The target is the nucleoid occlusion factor SlmA from Ruegeria: MRDAEKSLPLPRYDRERWLETALNVLATEGGARLRIDSLVKNLGVTKGSFYHHFKNRDEFVRALIDYWSKEFTESVINDVNTSEASASERLLSLTQYVESEGLDQFDIAFRSWAAQDAVVAEALKEVDRRRYEFVKGVFEAIGFEGAELEMRVRLFLVFVSARRSVYTPQSAYDSASETLLRHEFLTQKR

The starting design is a 63-residue minibinder: DEDEDEEEDLALQRRIIREVVAMGGRARTRWFQFRILKRRLRRDIGYSRDEARAIARAVDAAQ

Computed backbone of the complex, before any changes:
């Protein structure tokens, strides 16, 4: 049996796969663990492998932020905007996507990291602005305006980006049912 | 060997496709399946963006 287990080591294939793995490490171990030495040890690679893809930590941090922003904000917005679904269906689909992929874990990790890193903090602020304007447009299309619009947008964004930052007991109800109930609460006109 | 590695990759690919298709969704809202499928193919198997997109388009068309 040949040692073909070398197939698909992350540093071998491209910069993007490196960033995807780093993003998942961020989600599971937190932003404080994204030091170069810790990351290369955790990934089973060398510092040389890291520097093959990134000139320094600042470039790595910017590349990871850009990857996260593109994959989980800009590209998502484009897909939602090109959907033929109603505004309410678009919002529900977005919630279901975020929940099925556990994307709030990335947001939580970036927020924790931002407390310790000014470049991350600046980038997070811009992601928040972009998401706010997008979600506001969706709630506007559903038919909300004024202070009620702003409140619903904030409730939605806080929940989808940070829902697991607050301990809650294990639910007696399945997550799909809670997602639908929450969607009805947020989109039901008063 | 290389044949066994490819068979493992294909088996993982089929499992990923099955799991994502089982999430359901109407045609006009299936954009999230498409995104999930592409990401998992790149992350777990190592496909390029173009390869993952081609597979995801074929899966979507078959639904």
């Amino acid at each position: 049996m040949r040692d073909a287990e070398k197939s698909l080591p992350l540093p071998r294939y491209d910069r993007e796969r490196w960033l995807e793995t780093a993003l998942n490490v961020l989600a599971t171990e937190g932003g404080a663990r994204l030091r170069i030495d810790s990351l290369v040890k955790n990934l089973g690679v060398t510092k040389g492998s890291f520097y093959h893809h990134f000139k320094n930590r600042d470039e790595f941090v910017r590349a990871l932020i850009d990857y996260w922003s593109k994959e989980f904000t800009e590209s998502v917005i484009n897909d939602v905007n090109t959907s033929e679904a109603s505004a309410s269906e678009r919002l529900l689909s977005l919630t279901q996507y975020v929940e099925s992929e556990g994307l709030d874990q990335f947001d939580i990790a970036f927020r924790s990291w931002a407390a310790q890193d000014a470049v991350v903090a600046e980038a997070l602020k811009e992601v928040d602005r972009r998401r706010y304007e997008f979600v506001k447009g969706v709630f506007e299309a559903i038919g909300f305006e004024g202070a009620e619009l702003e409140m619903r947008v904030r409730l939605f964004l806080v929940f989808v980006s940070a829902r697991r930052s607050v301990y809650t007991p294990q639910s007696a109800y399945d997550s799909a049912s809670e997602t639908l109930l929450r969607h009805e609460f947020l989109t039901q006109k008063r | 060997d290389e044949d066994e590695d490819e068979e493992e990759d294909l088996a993982l690919q089929r499992r990923i496709i099955r799991e994502v298709v089982a999430m359901g969704g109407r045609a006009r809202t299936r954009w999230f399946q498409f995104r999930i499928l592409k990401r998992r193919l790149r992350r777990d198997i190592g496909y390029s963006r173009d390869e993952a997109r081609a597979i995801a388009r074929a899966v979507d068309a078959a639904q």

The site on SlmA is mostly helical. Acidic residues, including Glu16, Glu20, Glu71, Asp79 and Glu101, lie alongside uncharged ones such as Phe72, Val80, Ser93 and Tyr97, and the binder meets them mainly with its second helix. All structures and binding effects here are computed predictions, not measurements. Substitutions are always in the binder, and each mutant is compared with the reference, the best design up to that point.

## Met23Ile + Arg40Ser

Problem: Does Met23Ile + Arg40Ser hurt binding?

Solution: Yes, it is predicted to. Met23 in helix 1 has no steady contact with SlmA, while Arg40 in helix 2 forms a salt bridge with target Glu101. The mutant has no reliable placement, possibly because short, neutral serine cannot replace that charge pair. The starting design remains the reference.

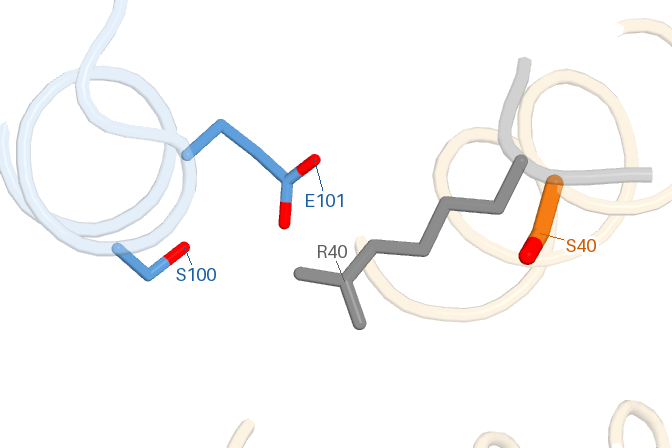
Arg40Ser beside target Ser100 and Glu101, with the old side chain gray, the new one orange and target residues blue. Here and below, any dashes link polar atoms that lie close in one sampled model; the description keeps to bonds found in a majority of the models.

## Ile36Arg + Gly46Gln

Problem: What would you expect Ile36Arg + Gly46Gln to do to binding?

Solution: Weaken it greatly, the prediction says. Ile36 in helix 2 rests against target Tyr97 and Glu101, and loop residue Gly46 grazes target Arg17. No convincing complex emerges for the mutant. Arginine may fit poorly in isoleucine's space, or the loop may need glycine's flexibility.

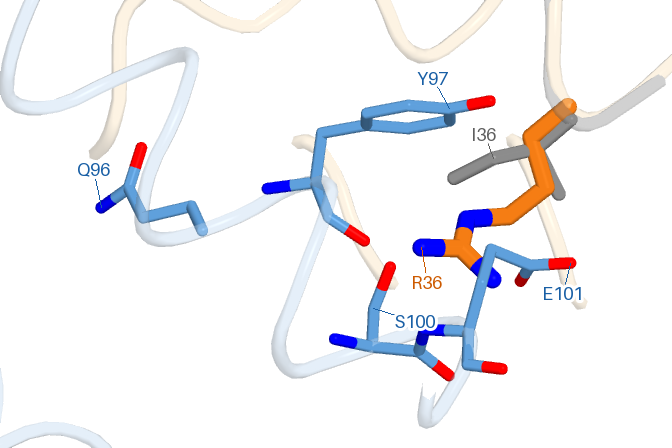
Ile36Arg overlaid on the reference pose, near target Tyr97 and Glu101.

## Glu4Arg + Arg35Leu

Problem: In which direction does Glu4Arg + Arg35Leu push binding?

Solution: Upward, as modelled, and this mutant becomes the reference. Position 4 in helix 1 has no steady contact either way. In helix 2, Arg35 forms salt bridges with target Glu71 and Asp79 and hydrogen bonds with Ser75 and Tyr97, whereas leucine simply packs against Tyr97.

The binder also shifts. Its Ala27, Thr29 and Trp31 gain hydrogen bonds to target Gln96, Ser93 and Ser83 respectively, while Arg26 loses target Glu89 and Arg28 loses target Ser83 and Ala85. Leucine may spare the cost of burying a charge, though neither substitution is tested alone.

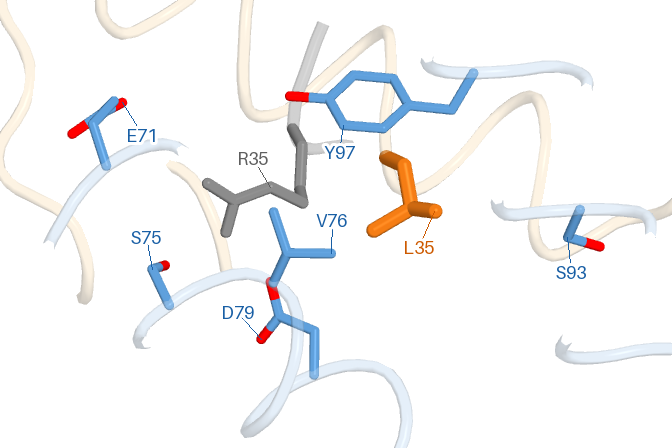
Arg35Leu among target Glu71, Ser75, Asp79 and Tyr97.

## Arg40Asn + Arg53His

Problem: Compared with the reference, does Arg40Asn + Arg53His improve binding?

Solution: No, predicted binding declines sharply. Arg40 pairs with target Glu101, and Arg53 in helix 3 with target Asp79. Both replacements are shorter and largely uncharged, which could explain why the mutant finds no dependable position.

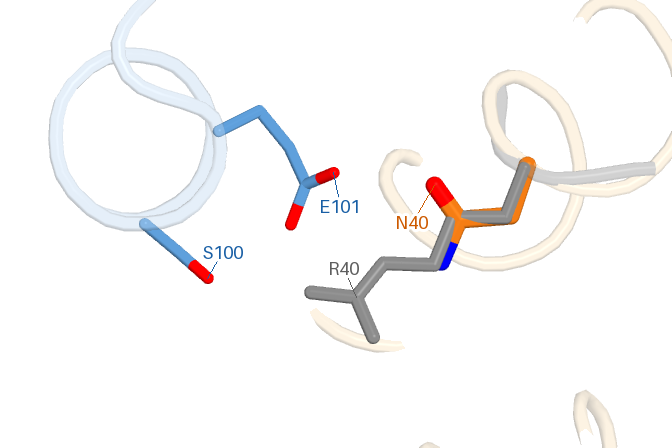
Arg40Asn overlaid on the reference pose, beside target Ser100 and Glu101.

## Arg39Tyr + Arg43Met

Problem: Is Arg39Tyr + Arg43Met predicted to be the better binder?

Solution: No, it is predicted to be far worse. In helix 2, Arg39 forms a salt bridge with target Glu20 and lies against Phe72 and Tyr97. Arg43 pairs with target Glu101 and also contacts Arg17 and Glu20. The mutant's placement is uncertain, plausibly because both charges are gone.

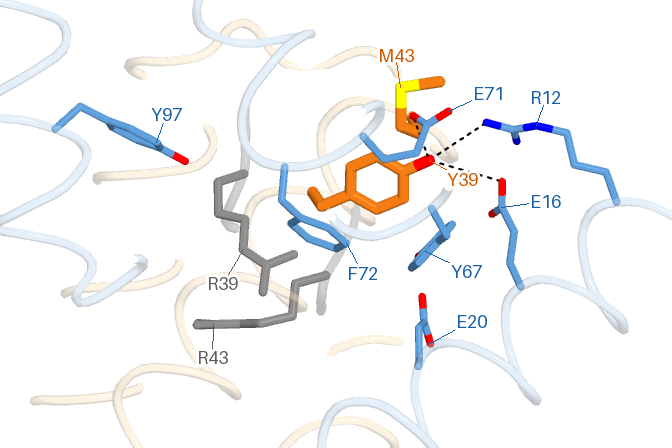
Arg39Tyr + Arg43Met near target Glu20, Phe72 and Tyr97.

## Arg39Phe

Problem: Does Arg39Phe alone hurt binding?

Solution: Yes, the predicted loss is large, and no trustworthy pose remains. Phenylalanine could in principle pack with target Phe72 and Tyr97, but it cannot pair with Glu20. This single substitution suggests that an aromatic ring is no replacement for the charge.

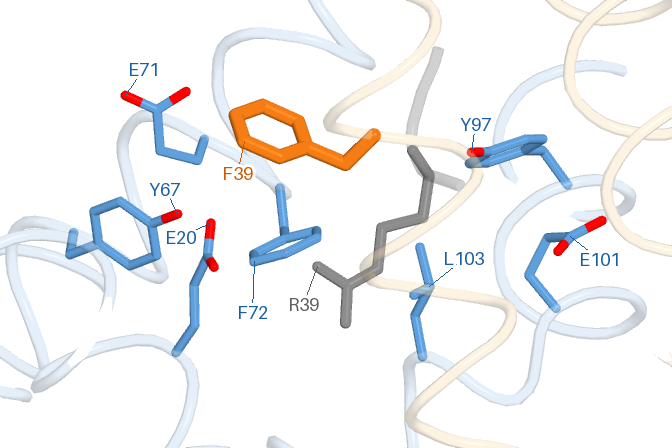
Arg39Phe among target Glu20, Phe72 and Tyr97.

## Ile36Phe

Problem: What, if anything, should Ile36Phe do to binding strength?

Solution: It is expected to weaken it severely. Isoleucine fits against target Tyr97 and Glu101, but with phenylalanine the binder cannot be placed reliably. Both side chains are hydrophobic, so size and shape probably matter here.

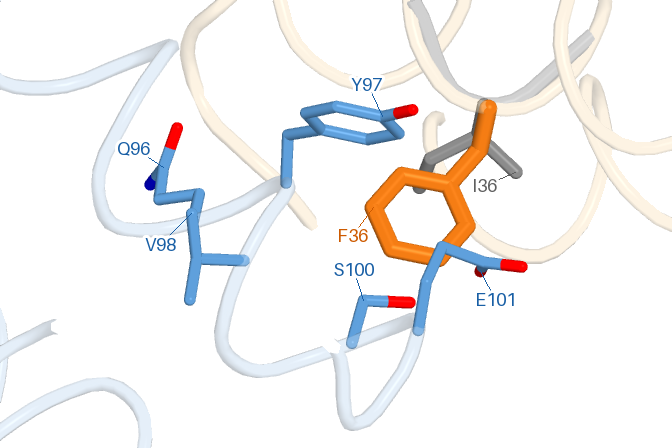
Ile36Phe overlaid on the reference pose, near target Tyr97, Ser100 and Glu101.

## Trp31Leu

Problem: Which way does Trp31Leu move binding?

Solution: Strongly upward in the prediction, making this the new reference. Trp31 in helix 2 touches target Asp79, Val80 and Ser83, with a hydrogen bond to Ser83. Leucine gives up that bond and the Asp79 contact, settling among target Val80, Ser83, Ala85, Arg90 and Ser93. A compact, branched side chain seems to suit this patch better than a broad, rigid ring system.

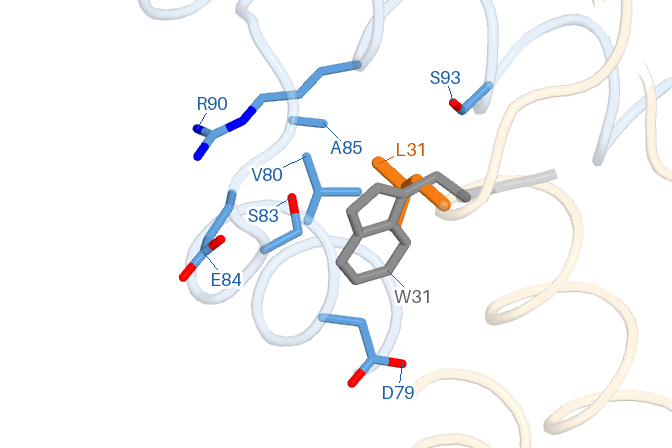
Trp31Leu among target Val80, Ser83, Ala85, Arg90 and Ser93.

## Arg43Asp + Glu51Leu

Problem: Does Arg43Asp + Glu51Leu bind better than the reference?

Solution: No, computed binding falls steeply, leaving no credible pose. Glu51 in helix 3 has no lasting target contact. The likelier cause is Arg43Asp, which puts a negative charge where arginine meets target Glu20 and Glu101.

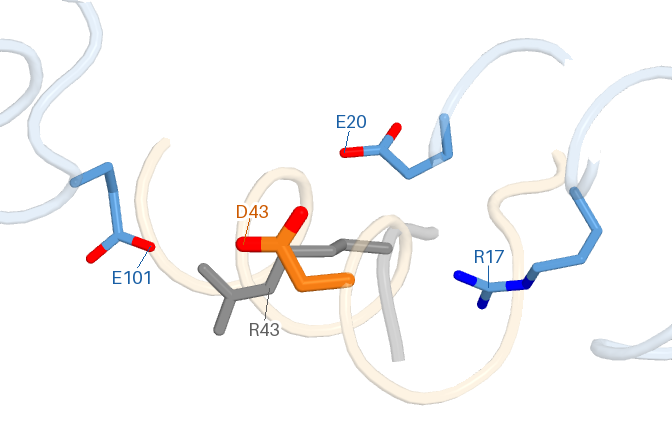
Arg43Asp overlaid on the reference pose, near target Arg17, Glu20 and Glu101.

## Arg30Thr + Arg39Gly

Problem: Is Arg30Thr + Arg39Gly predicted to beat the reference?

Solution: No, it is predicted to be worse. Position 30 in helix 2 only brushes target Glu89 before and after. Gly39 loses the salt bridge to target Glu20 and the packing against Phe72, and scarcely reaches Tyr97. Binder Arg43 picks up the Phe72 contact, apparently without making up the difference.

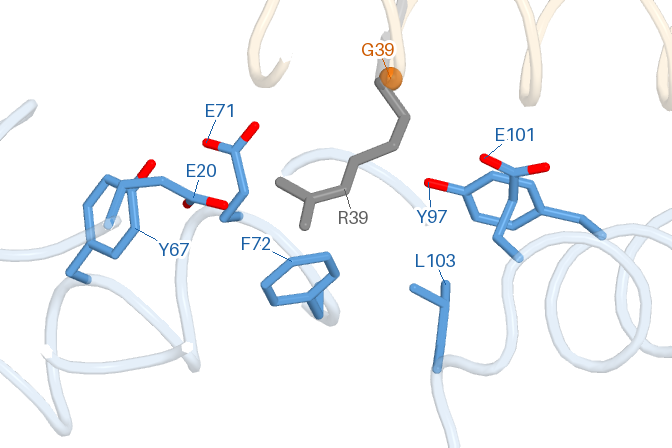
Arg39Gly near target Glu20, Phe72 and Tyr97.

## Thr29Tyr + Phe34Arg

Problem: Does Thr29Tyr + Phe34Arg hurt binding?

Solution: Yes, modelled binding is weaker. Loop residue Thr29 touches target Glu89 and hydrogen-bonds to Ser93, while tyrosine leans on Gln96 instead. Phe34 in helix 2 packs against target Asp79, but arginine merely skims Asp79 and Thr82, forming no salt bridge. Either loss could outweigh binder Leu35's new contact with target Val76.

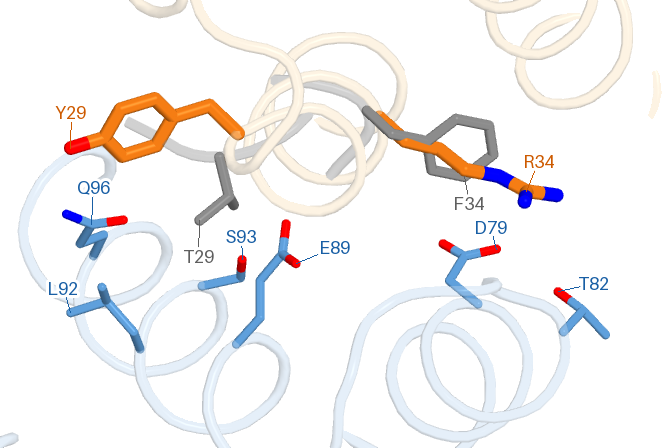
Thr29Tyr + Phe34Arg near target Asp79, Glu89, Ser93 and Gln96.

## Glu51Tyr + Arg53Ser

Problem: What would you expect from Glu51Tyr + Arg53Ser?

Solution: Much weaker predicted binding, with no reliable arrangement of the complex. Glu51 has no steady target partner, but Arg53 hydrogen-bonds to target Ser75 and pairs with Asp79. Serine lacks arginine's reach and charge, making it the likelier culprit.

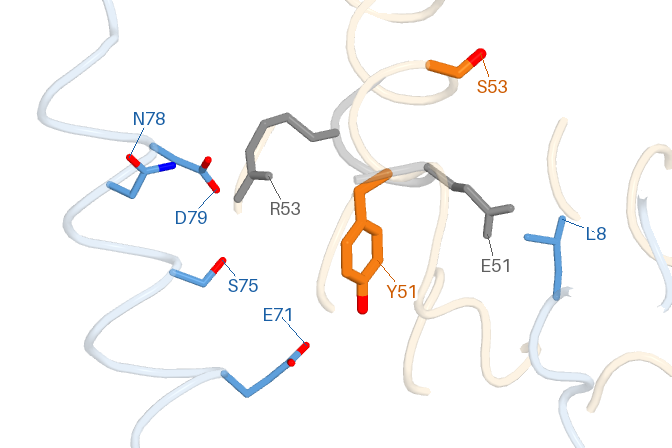
Glu51Tyr + Arg53Ser overlaid on the reference pose, with target Ser75, Asn78 and Asp79.

## Ile36Asn + Arg39Trp

Problem: In which direction does Ile36Asn + Arg39Trp push binding?

Solution: Downward, as computed. Asn36 trades packing against target Tyr97 and Glu101 for a hydrogen bond to Glu101. Trp39 touches target Glu71, Phe72, Tyr97 and Glu101 but loses the Glu20 salt bridge, and binder Arg40 loses its own to Glu101. Binder Thr29 gains contacts with target Leu92 and Gln96, yet the gains seem too small to repay the losses.

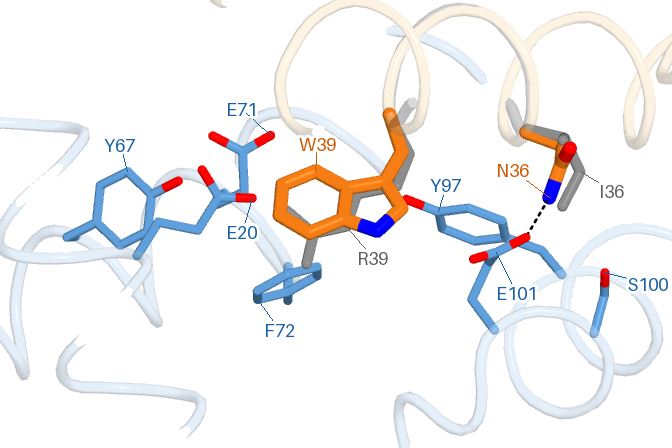
Ile36Asn + Arg39Trp among target Glu20, Phe72, Tyr97 and Glu101.

## Arg39Met + Ile45Val

Problem: Compared with the reference, does Arg39Met + Ile45Val improve binding?

Solution: No, predicted binding declines. Met39 rests against target Tyr97 and Glu101 without arginine's links to Glu20 and Phe72, again suggesting a need for charge. Other losses may contribute: Val45, at the end of helix 2, lacks isoleucine's faint contact with target Leu10 and Pro11, and binder Arg42 stops packing against target Glu71.

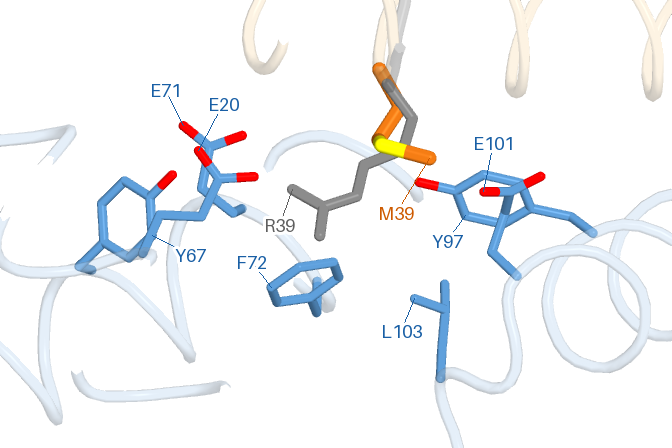
Arg39Met near target Glu20, Phe72, Tyr97 and Glu101.

## Leu31Thr + Arg42Tyr

Problem: Is Leu31Thr + Arg42Tyr predicted to be the better binder?

Solution: No, it is predicted to be much worse. Thr31 gains a hydrogen bond to target Ser83 but loses Val80, Ala85 and Arg90. Tyr42 in helix 2 replaces salt bridges to target Glu16 and Glu71 with hydrogen bonds to Glu16 and Tyr67, and packs against Tyr67. The new bonds appear a poor exchange for the lost packing and charge pairing.

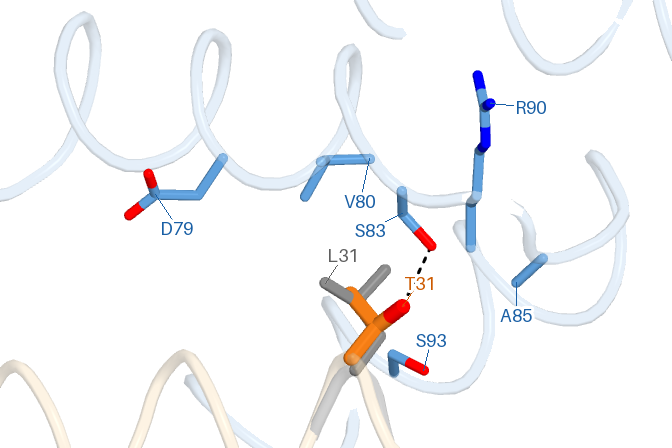
Leu31Thr among target Val80, Ser83, Ala85, Arg90 and Ser93.

## Arg28Tyr + Phe32Ala

Problem: Does Arg28Tyr + Phe32Ala hurt binding?

Solution: No, it is predicted to help, and both substitutions are kept. Loop residue Arg28 hardly reaches target Gln96 and Ala176, whereas tyrosine packs against Gln96 and Ser100. In helix 2, Ala32 retains phenylalanine's contacts with target Ser93 and Gln96 but gives up Tyr97 and Ser100. Binder Thr29 gains target Leu92 and a backbone hydrogen bond to Gln96, and binder Ile36 reaches target Ser100. Alanine may make room for its neighbours, though the two effects cannot be separated.

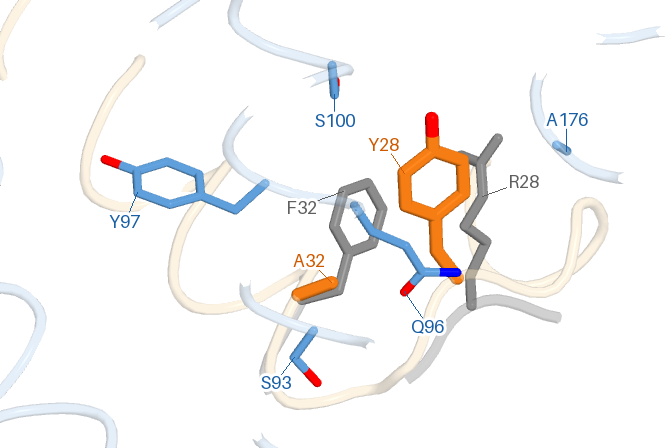
Arg28Tyr + Phe32Ala near target Ser93, Gln96, Tyr97 and Ser100.

## What SlmA asks of a binder

The best design of the series carries Glu4Arg + Arg28Tyr + Trp31Leu + Phe32Ala + Arg35Leu and is predicted to bind far better than the start. Its sequence is: DEDRDEEEDLALQRRIIREVVAMGGRAYTRLAQFLILKRRLRRDIGYSRDEARAIARAVDAAQ

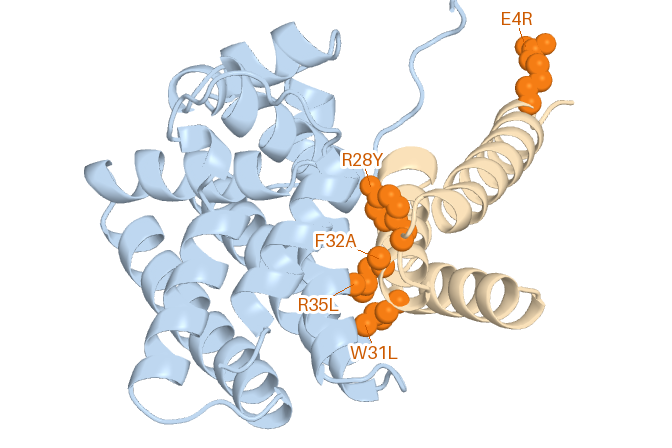
The whole final complex, with SlmA pale blue, the binder pale orange and side chains that differ from the start as orange spheres.

The predictions favor compact hydrophobic side chains along binder helix 2: Leu31 in the patch around target Val80 and Ala85, and Leu35 and Ile36 against target Tyr97. Single substitutions support the choices at 31 and 36. Nearby, the binder's Tyr28 and Ala32 are favored as a pair, while its Ala27 and Thr29 hydrogen-bond to the target helix bearing Ser93 and Gln96.

Toward the target's acids, the predictions favor long, positive side chains. The clearest case is binder Arg39 with target Glu20. Paired substitutions also support binder Arg40 and Arg43 at target Glu101, Arg42 at target Glu16 and Glu71, and Arg53 at target Asp79. The changes they disfavor are neutralizing or reversing these charges, placing large aromatics at binder positions 31 or 36, and trading close packing for an extra hydrogen bond.